# Designing a minibinder against the protease Prp

The target is Prp, a bacterial cysteine protease that processes a ribosomal protein. The site is a mostly helical surface, running from around residue 28 to 46 and from 91 to 99, with a few loop and strand residues at its edge.

Target sequence: MITAEFNYGRNGVLKSFVFSGHDNSGPRGENVICAAASALALNFSQSVVKLLKLRLTGEIKEGLINLSTAEEAGAESAEGLRLLTASVRLGFTSINEKYGEVIKIIETIKD

Starting binder: SELSEEEKERYEFLGWISFIAAATAKLQGNKELADELTRVGYELIENGSEEDEEEFARLADEVARAI

The 67-residue binder meets this surface mainly through helices 1 and 3. Each design mutates the incumbent, the best binder so far, and is compared with it. All structures and effects come from comparing predicted complexes, and none is measured.

## The middle of helix 1 and the face of helix 3

The first design is T24H+A64Q. Binder T24 hydrogen-bonds to target N43, while binder A64 grazes target L42. The pair underperforms in silico. No reliable pose emerges, so crowding by the two larger side chains is only a guess.

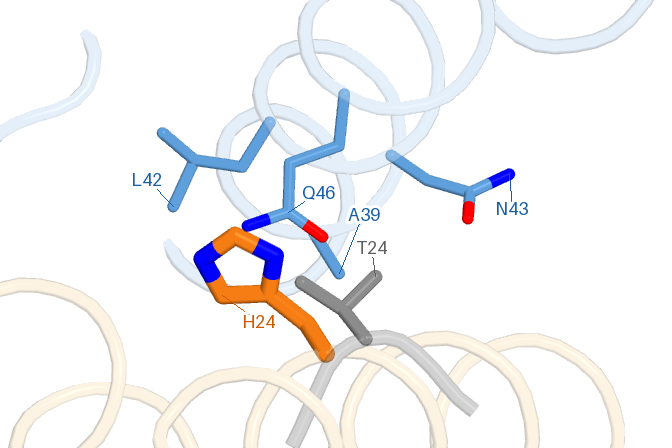
T24H beside target A39, L42, N43 and Q46, with the old side chain gray, the new one orange and the target blue. In every panel, a dashed line is a polar contact in that particular model; a bond that most other predictions lack is treated as absent in the text.

In A23S+E54Q, the binder's alanine only brushes target N43 and its glutamate has no steady partner. Predicted affinity rises sharply, and this becomes the incumbent. S23 remains marginal, but Q54 lies against target R28 and hydrogen-bonds to its backbone and to target N31. Binder E50 also gains a salt bridge to R28. Unlike glutamate, glutamine can donate hydrogen bonds as well as accept them, which makes E54Q the likelier contributor.

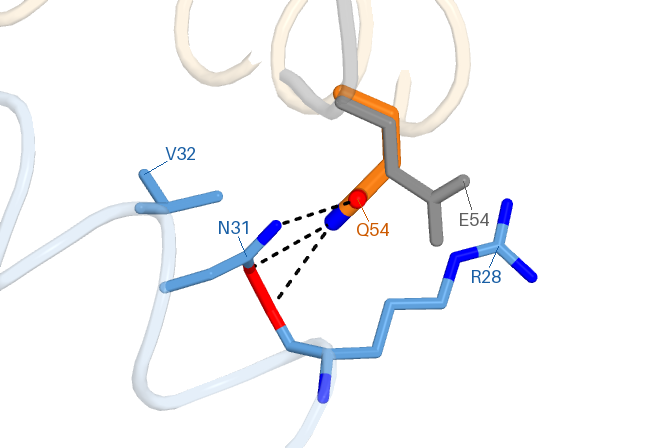
E54Q with target R28, N31 and V32.

L27F+D61L changes a leucine that skims target Q46 and an aspartate hydrogen-bonded to target N24. It outperforms the incumbent in silico and replaces it. F27 rests on target Q46 and K50, and L61 on target N24 and A35. Binder L14 and A60 gain packing on target Y99 and A35, respectively, while binder F13 loses Y99 and binder T24 loses its bond to N43. Broader nonpolar contact plausibly outweighs the lost hydrogen bonds.

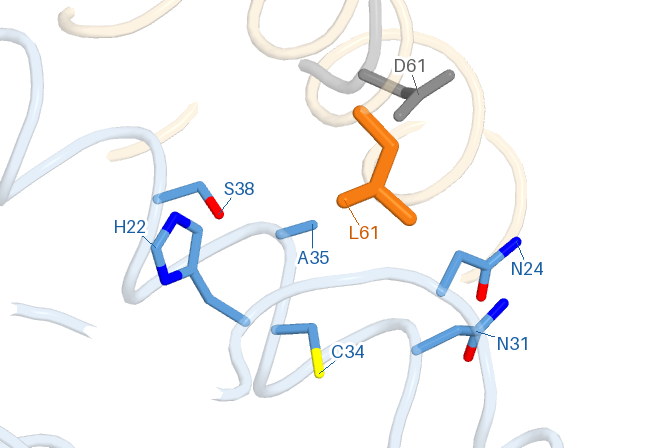
D61L among target H22, N24, C34 and A35.

F13K+R65F alters a phenylalanine seated on target S94, I95 and K98, and an arginine just reaching target N24 and E62. Predicted affinity falls steeply. The model cannot place the binder with confidence; swapping a well-packed ring for a positive charge near K98 is a plausible cause.

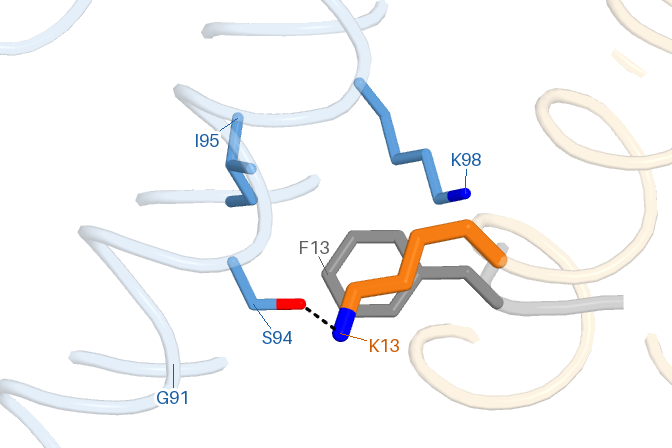
F13K with target G91, S94, I95 and K98.

Next is K8R+T24N. Binder K8 has no lasting target contact, and binder T24 now only grazes target Q46. Predicted affinity rises, and both mutations are carried forward. R8 still finds no partner, whereas binder N24 nestles against target N43 and hydrogen-bonds to both it and the backbone of target A39. The amide's ability to serve two partners probably explains the gain.

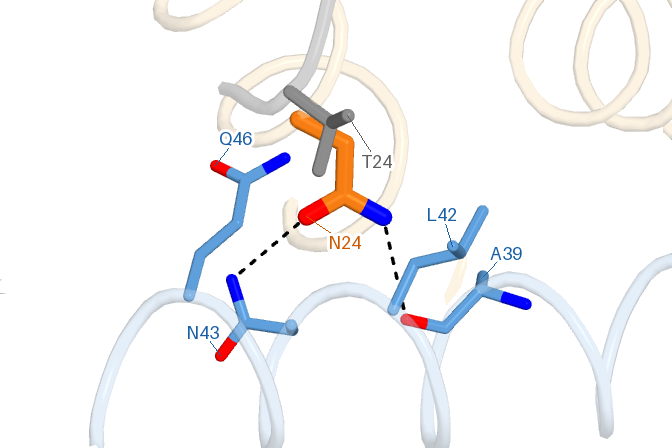
T24N with target A39, L42, N43 and Q46.

## The aromatic contacts and the surface around target V32

F13K+F27Y changes the binder rings lying on target S94, I95 and K98 and on target Q46, respectively. The design underperforms by a wide margin in silico. Y27 preserves the Q46 contact, but K13 keeps only S94, so lost packing at position 13 is the stronger suspect.

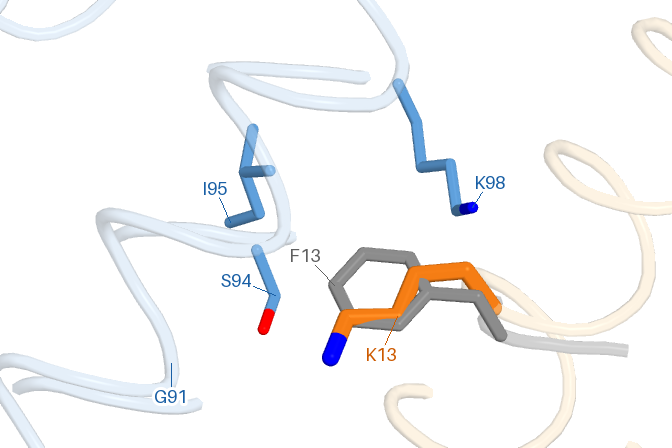
F13K facing target S94, I95 and K98.

With N24I+E53L, the binder exchanges the amide bonded to target A39 and N43 and a glutamate resting on target V32. A large fall in predicted affinity follows. I24 contacts target A39, L42 and N43, but its side chain cannot hydrogen-bond, and L53 hardly reaches V32. Binder R10 gains a bond to the target K98 backbone, while binder Q54 loses its bond to N31. The added hydrophobicity seems a poor trade for these polar contacts.

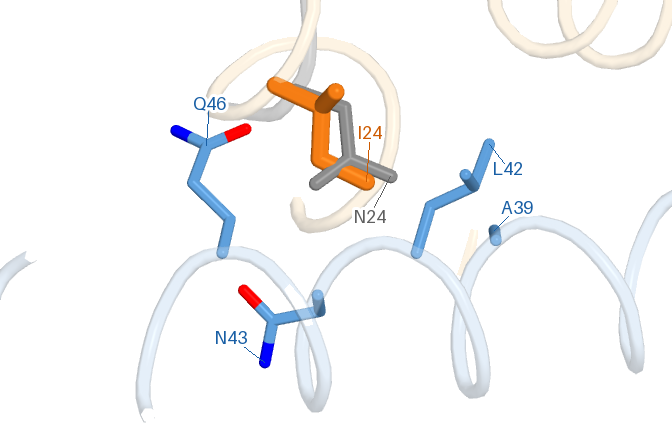
N24I against target A39, L42 and N43.

N24T+A57E returns the doubly bonded binder N24 to threonine and replaces an alanine lying on target N31 and V32. In silico, it underperforms heavily. T24 merely brushes target N43 and Q46. E57 keeps the alanine's partners, but binder Q54 loses its R28 packing and N31 bond, suggesting that the longer side chain disturbs its neighbor.

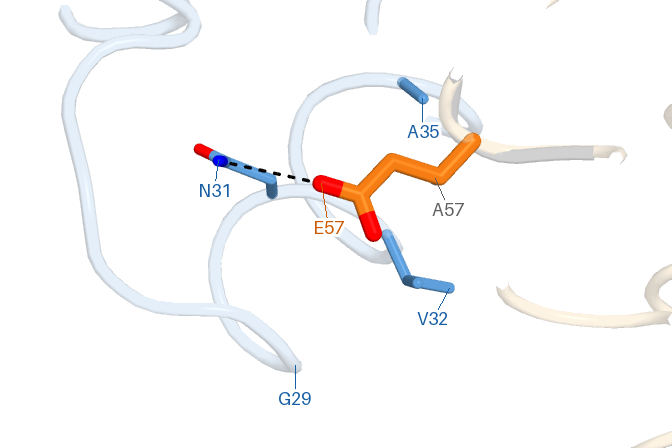
A57E with target N31, V32 and A35.

F13Y+L61V adds a hydroxyl to the ring on target S94, I95 and K98, and shortens the leucine on target N24 and A35. Predicted affinity drops substantially. Y13 retains its packing and bonds to the target G91 backbone, but V61, apparently too short, makes no steady contact. Binder R65 picks up target E62, while binder L14 and Q54 lose packing on Y99 and R28. Either mutation could be responsible.

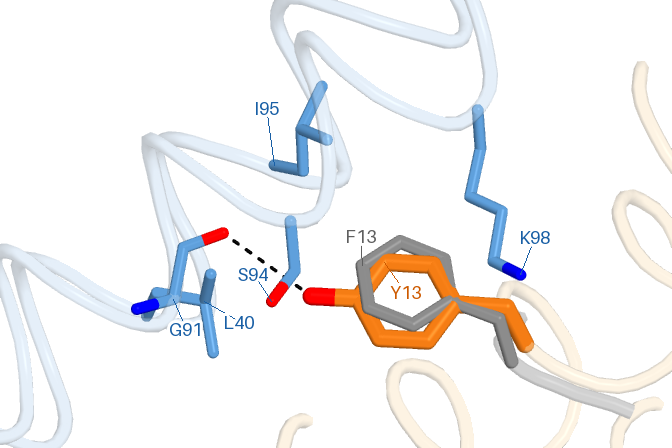
F13Y with target L40, G91, S94, I95 and K98.

In F27S+A57Y, the old binder residues touch target Q46 and target N31 and V32, respectively. This design falls far below the incumbent in silico. Its pose is uncertain, although a tyrosine may well be too bulky for the alanine's place.

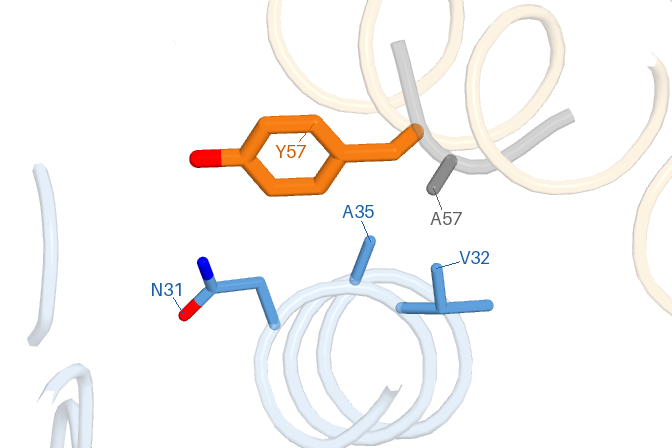
A57Y beside target N31, V32 and A35.

F13V+F56Y mutates the ring on target S94, I95 and K98 along with one covering target A35 and A36. Predicted affinity is much lower. With no dependable pose, chemistry offers only hypotheses: valine fills less space, and a hydroxyl may sit poorly against two alanines.

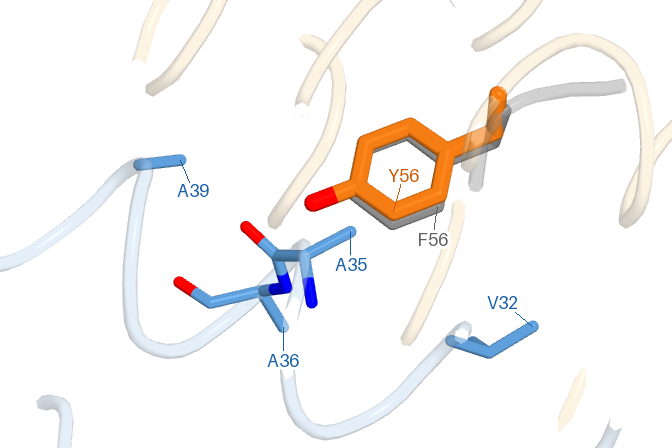
F56Y with target V32, A35, A36 and A39.

F13N+F27S puts small polar residues in place of the rings on target S94, I95 and K98 and on target Q46. The result strongly underperforms in silico. N13 holds only K98, S27 hydrogen-bonds to Q46, and binder I17 gains target I95. These new contacts seem insufficient to replace two aromatic surfaces.

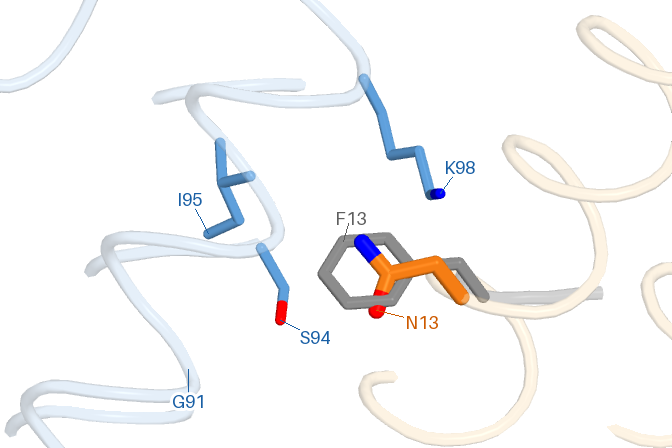
F13N with target G91, S94, I95 and K98.

## The ends of the binder and the rim of the site

R10M+I67A changes an arginine lying on target Y99 and the terminal isoleucine, which touches target L42 and I60. Predicted affinity is essentially unchanged, and the incumbent stays. M10 still contacts Y99, and A67 keeps L42 but loses I60. Unless the two effects cancel, neither the arginine's charge nor the I60 contact matters much.

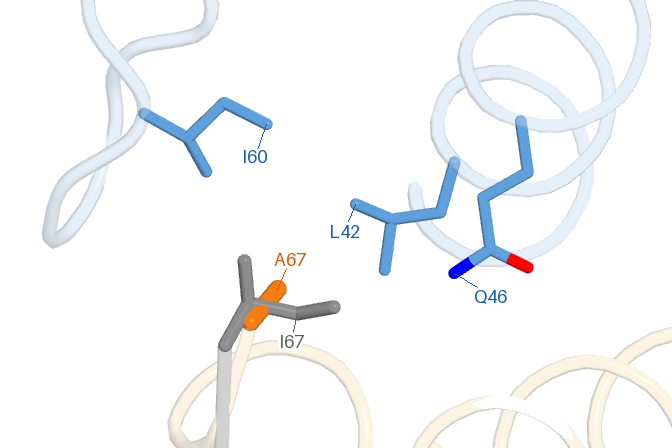
I67A near target L42, Q46 and I60.

F27A+A57L shrinks the residue on target Q46 and enlarges the one on target N31 and V32. Down goes predicted affinity, by a large margin. A27 touches target K50 instead, while L57 keeps the alanine's partners. Binder F13 and I20 gain target Y99 and L40, but three binder contacts disappear: L14 with Y99, Q54 with N31, and L61 with A35. Extra bulk at position 57 may be shifting helix 3.

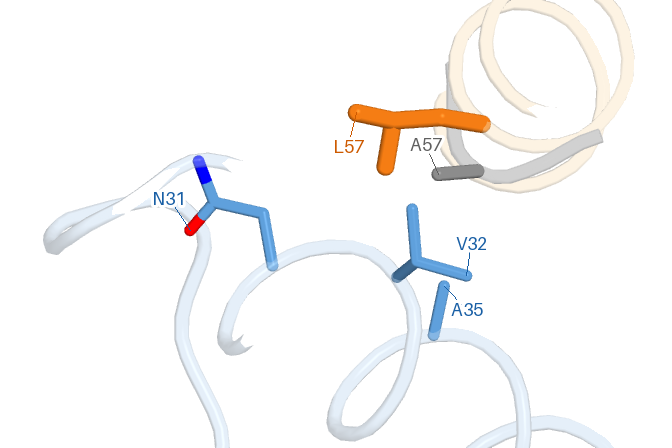
A57L with target N31, V32 and A35.

## The surface around target A39 and N43

A21L+N24I replaces an alanine in faint contact with target A39 and the asparagine bonded to target A39 and N43. It underperforms severely in silico. No trustworthy pose is found, so crowding by leucine cannot be told apart from loss of the amide.

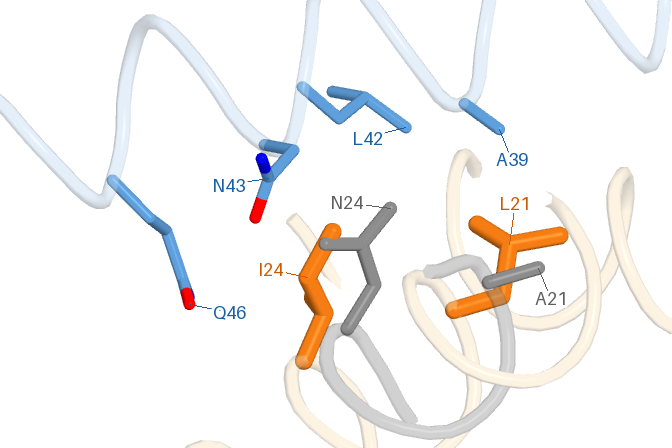
N24I and A21L with target A39, L42, N43 and Q46.

N24I+L61E pairs the same change to that hydrogen-bonding asparagine with replacement of the leucine on target N24 and A35. Predicted affinity falls a long way. I24 again offers packing without hydrogen bonds. E61 bonds to and rests on target N24, but it leaves A35 and brings its negative charge close to target E62. Binder L14 also loses target Y99. Repulsion probably compounds the loss of the amide.

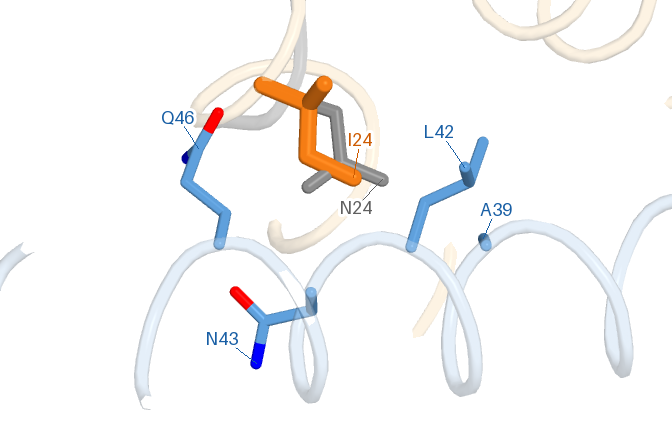
N24I beside target A39, L42, N43 and Q46.

In F13Y+I20P, binder F13 starts on target S94, I95 and K98, and binder I20 on target N43. The incumbent far outperforms this design in silico. Y13 again adds a bond to the target G91 backbone, and P20 still touches N43, so the contacts do not explain the fall. Proline may strain helix 1, though both Y13 designs fare poorly and the hydroxyl could also be costly.

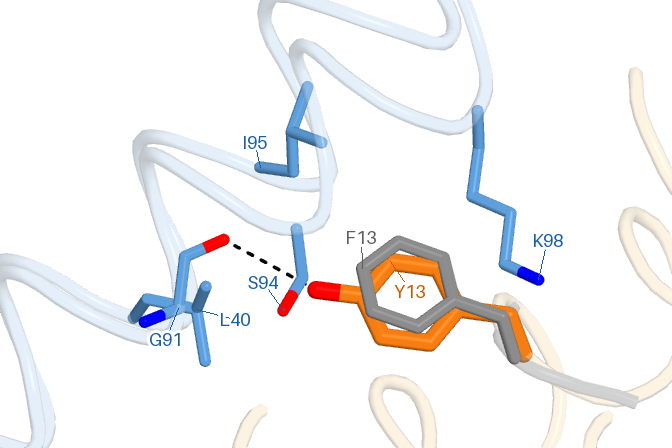
F13Y among target G91, S94, I95 and K98.

N24F+F27H changes both the amide bonded to target A39 and N43 and the ring on target Q46. The fall in predicted affinity is large. F24 lies on target L42 and Q46, and H27 scarcely reaches target K50. Losing both hydrogen bonds and the packing at position 27 probably accounts for it.

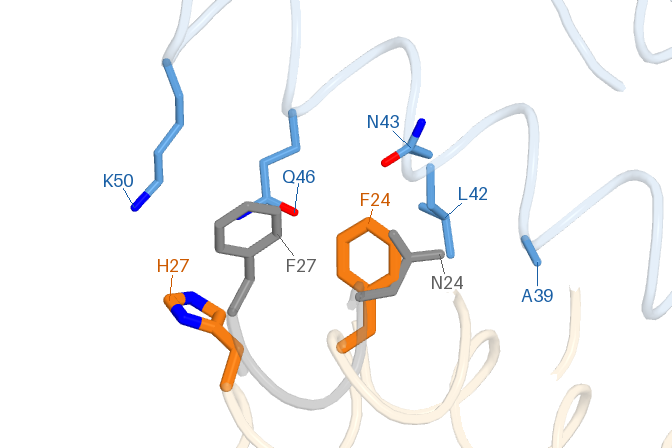
N24F and F27H with target L42, N43, Q46 and K50.

N24S+F27A makes those same two binder residues smaller, again changing the partners of target A39, N43 and Q46. It underperforms in silico. S24 only skims target L42, N43 and Q46, and A27 is just within reach of Q46, so both appear too short. The loss is milder than with F27A+A57L, which hints that A57L does harm of its own.

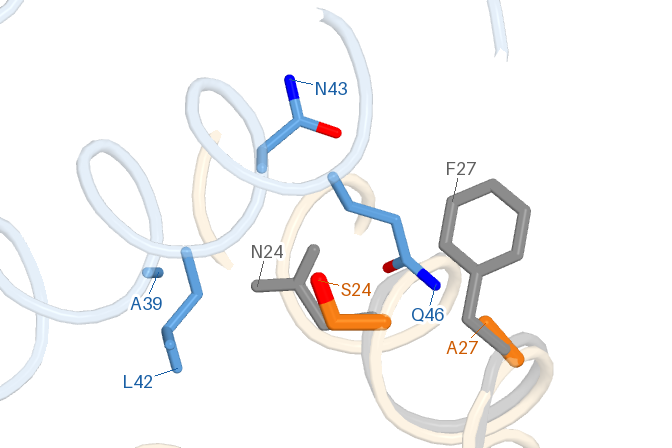
N24S and F27A with target A39, L42, N43 and Q46.

## What Prp wants from a binder

The best design carries K8R+A23S+T24N+L27F+E54Q+D61L. It far outperforms the start in silico, and its interface is confidently predicted.

Final binder: SELSEEERERYEFLGWISFIAASNAKFQGNKELADELTRVGYELIENGSEEDEQEFARLALEVARAI

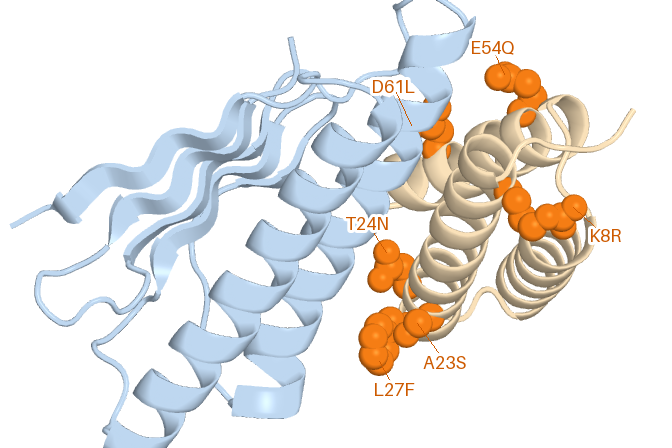
The whole final complex, with the target pale blue, the binder pale orange and the side chains that differ from the start as orange spheres.

Because mutations come in pairs, each positional preference is an inference. On binder helix 1, the predictions favor phenylalanine at 13 against target S94, I95 and K98, asparagine at 24 bonding to target A39 and N43, and phenylalanine at 27 on target Q46. Binder L14, I17 and I20 supply nonpolar packing between them.

On helix 3, they favor glutamine at 54 for target R28 and N31, phenylalanine at 56 over target A35 and A36, a small alanine at 57 against target N31 and V32, and leucine at 61 reaching target N24 and A35. Binder positions 10 and 67 appear more tolerant.

The predictions argue against replacing binder F13 or F27, trading the amide at 24 for a hydrophobic or shorter side chain, enlarging position 57, putting proline in helix 1, or placing a negative charge near target E62.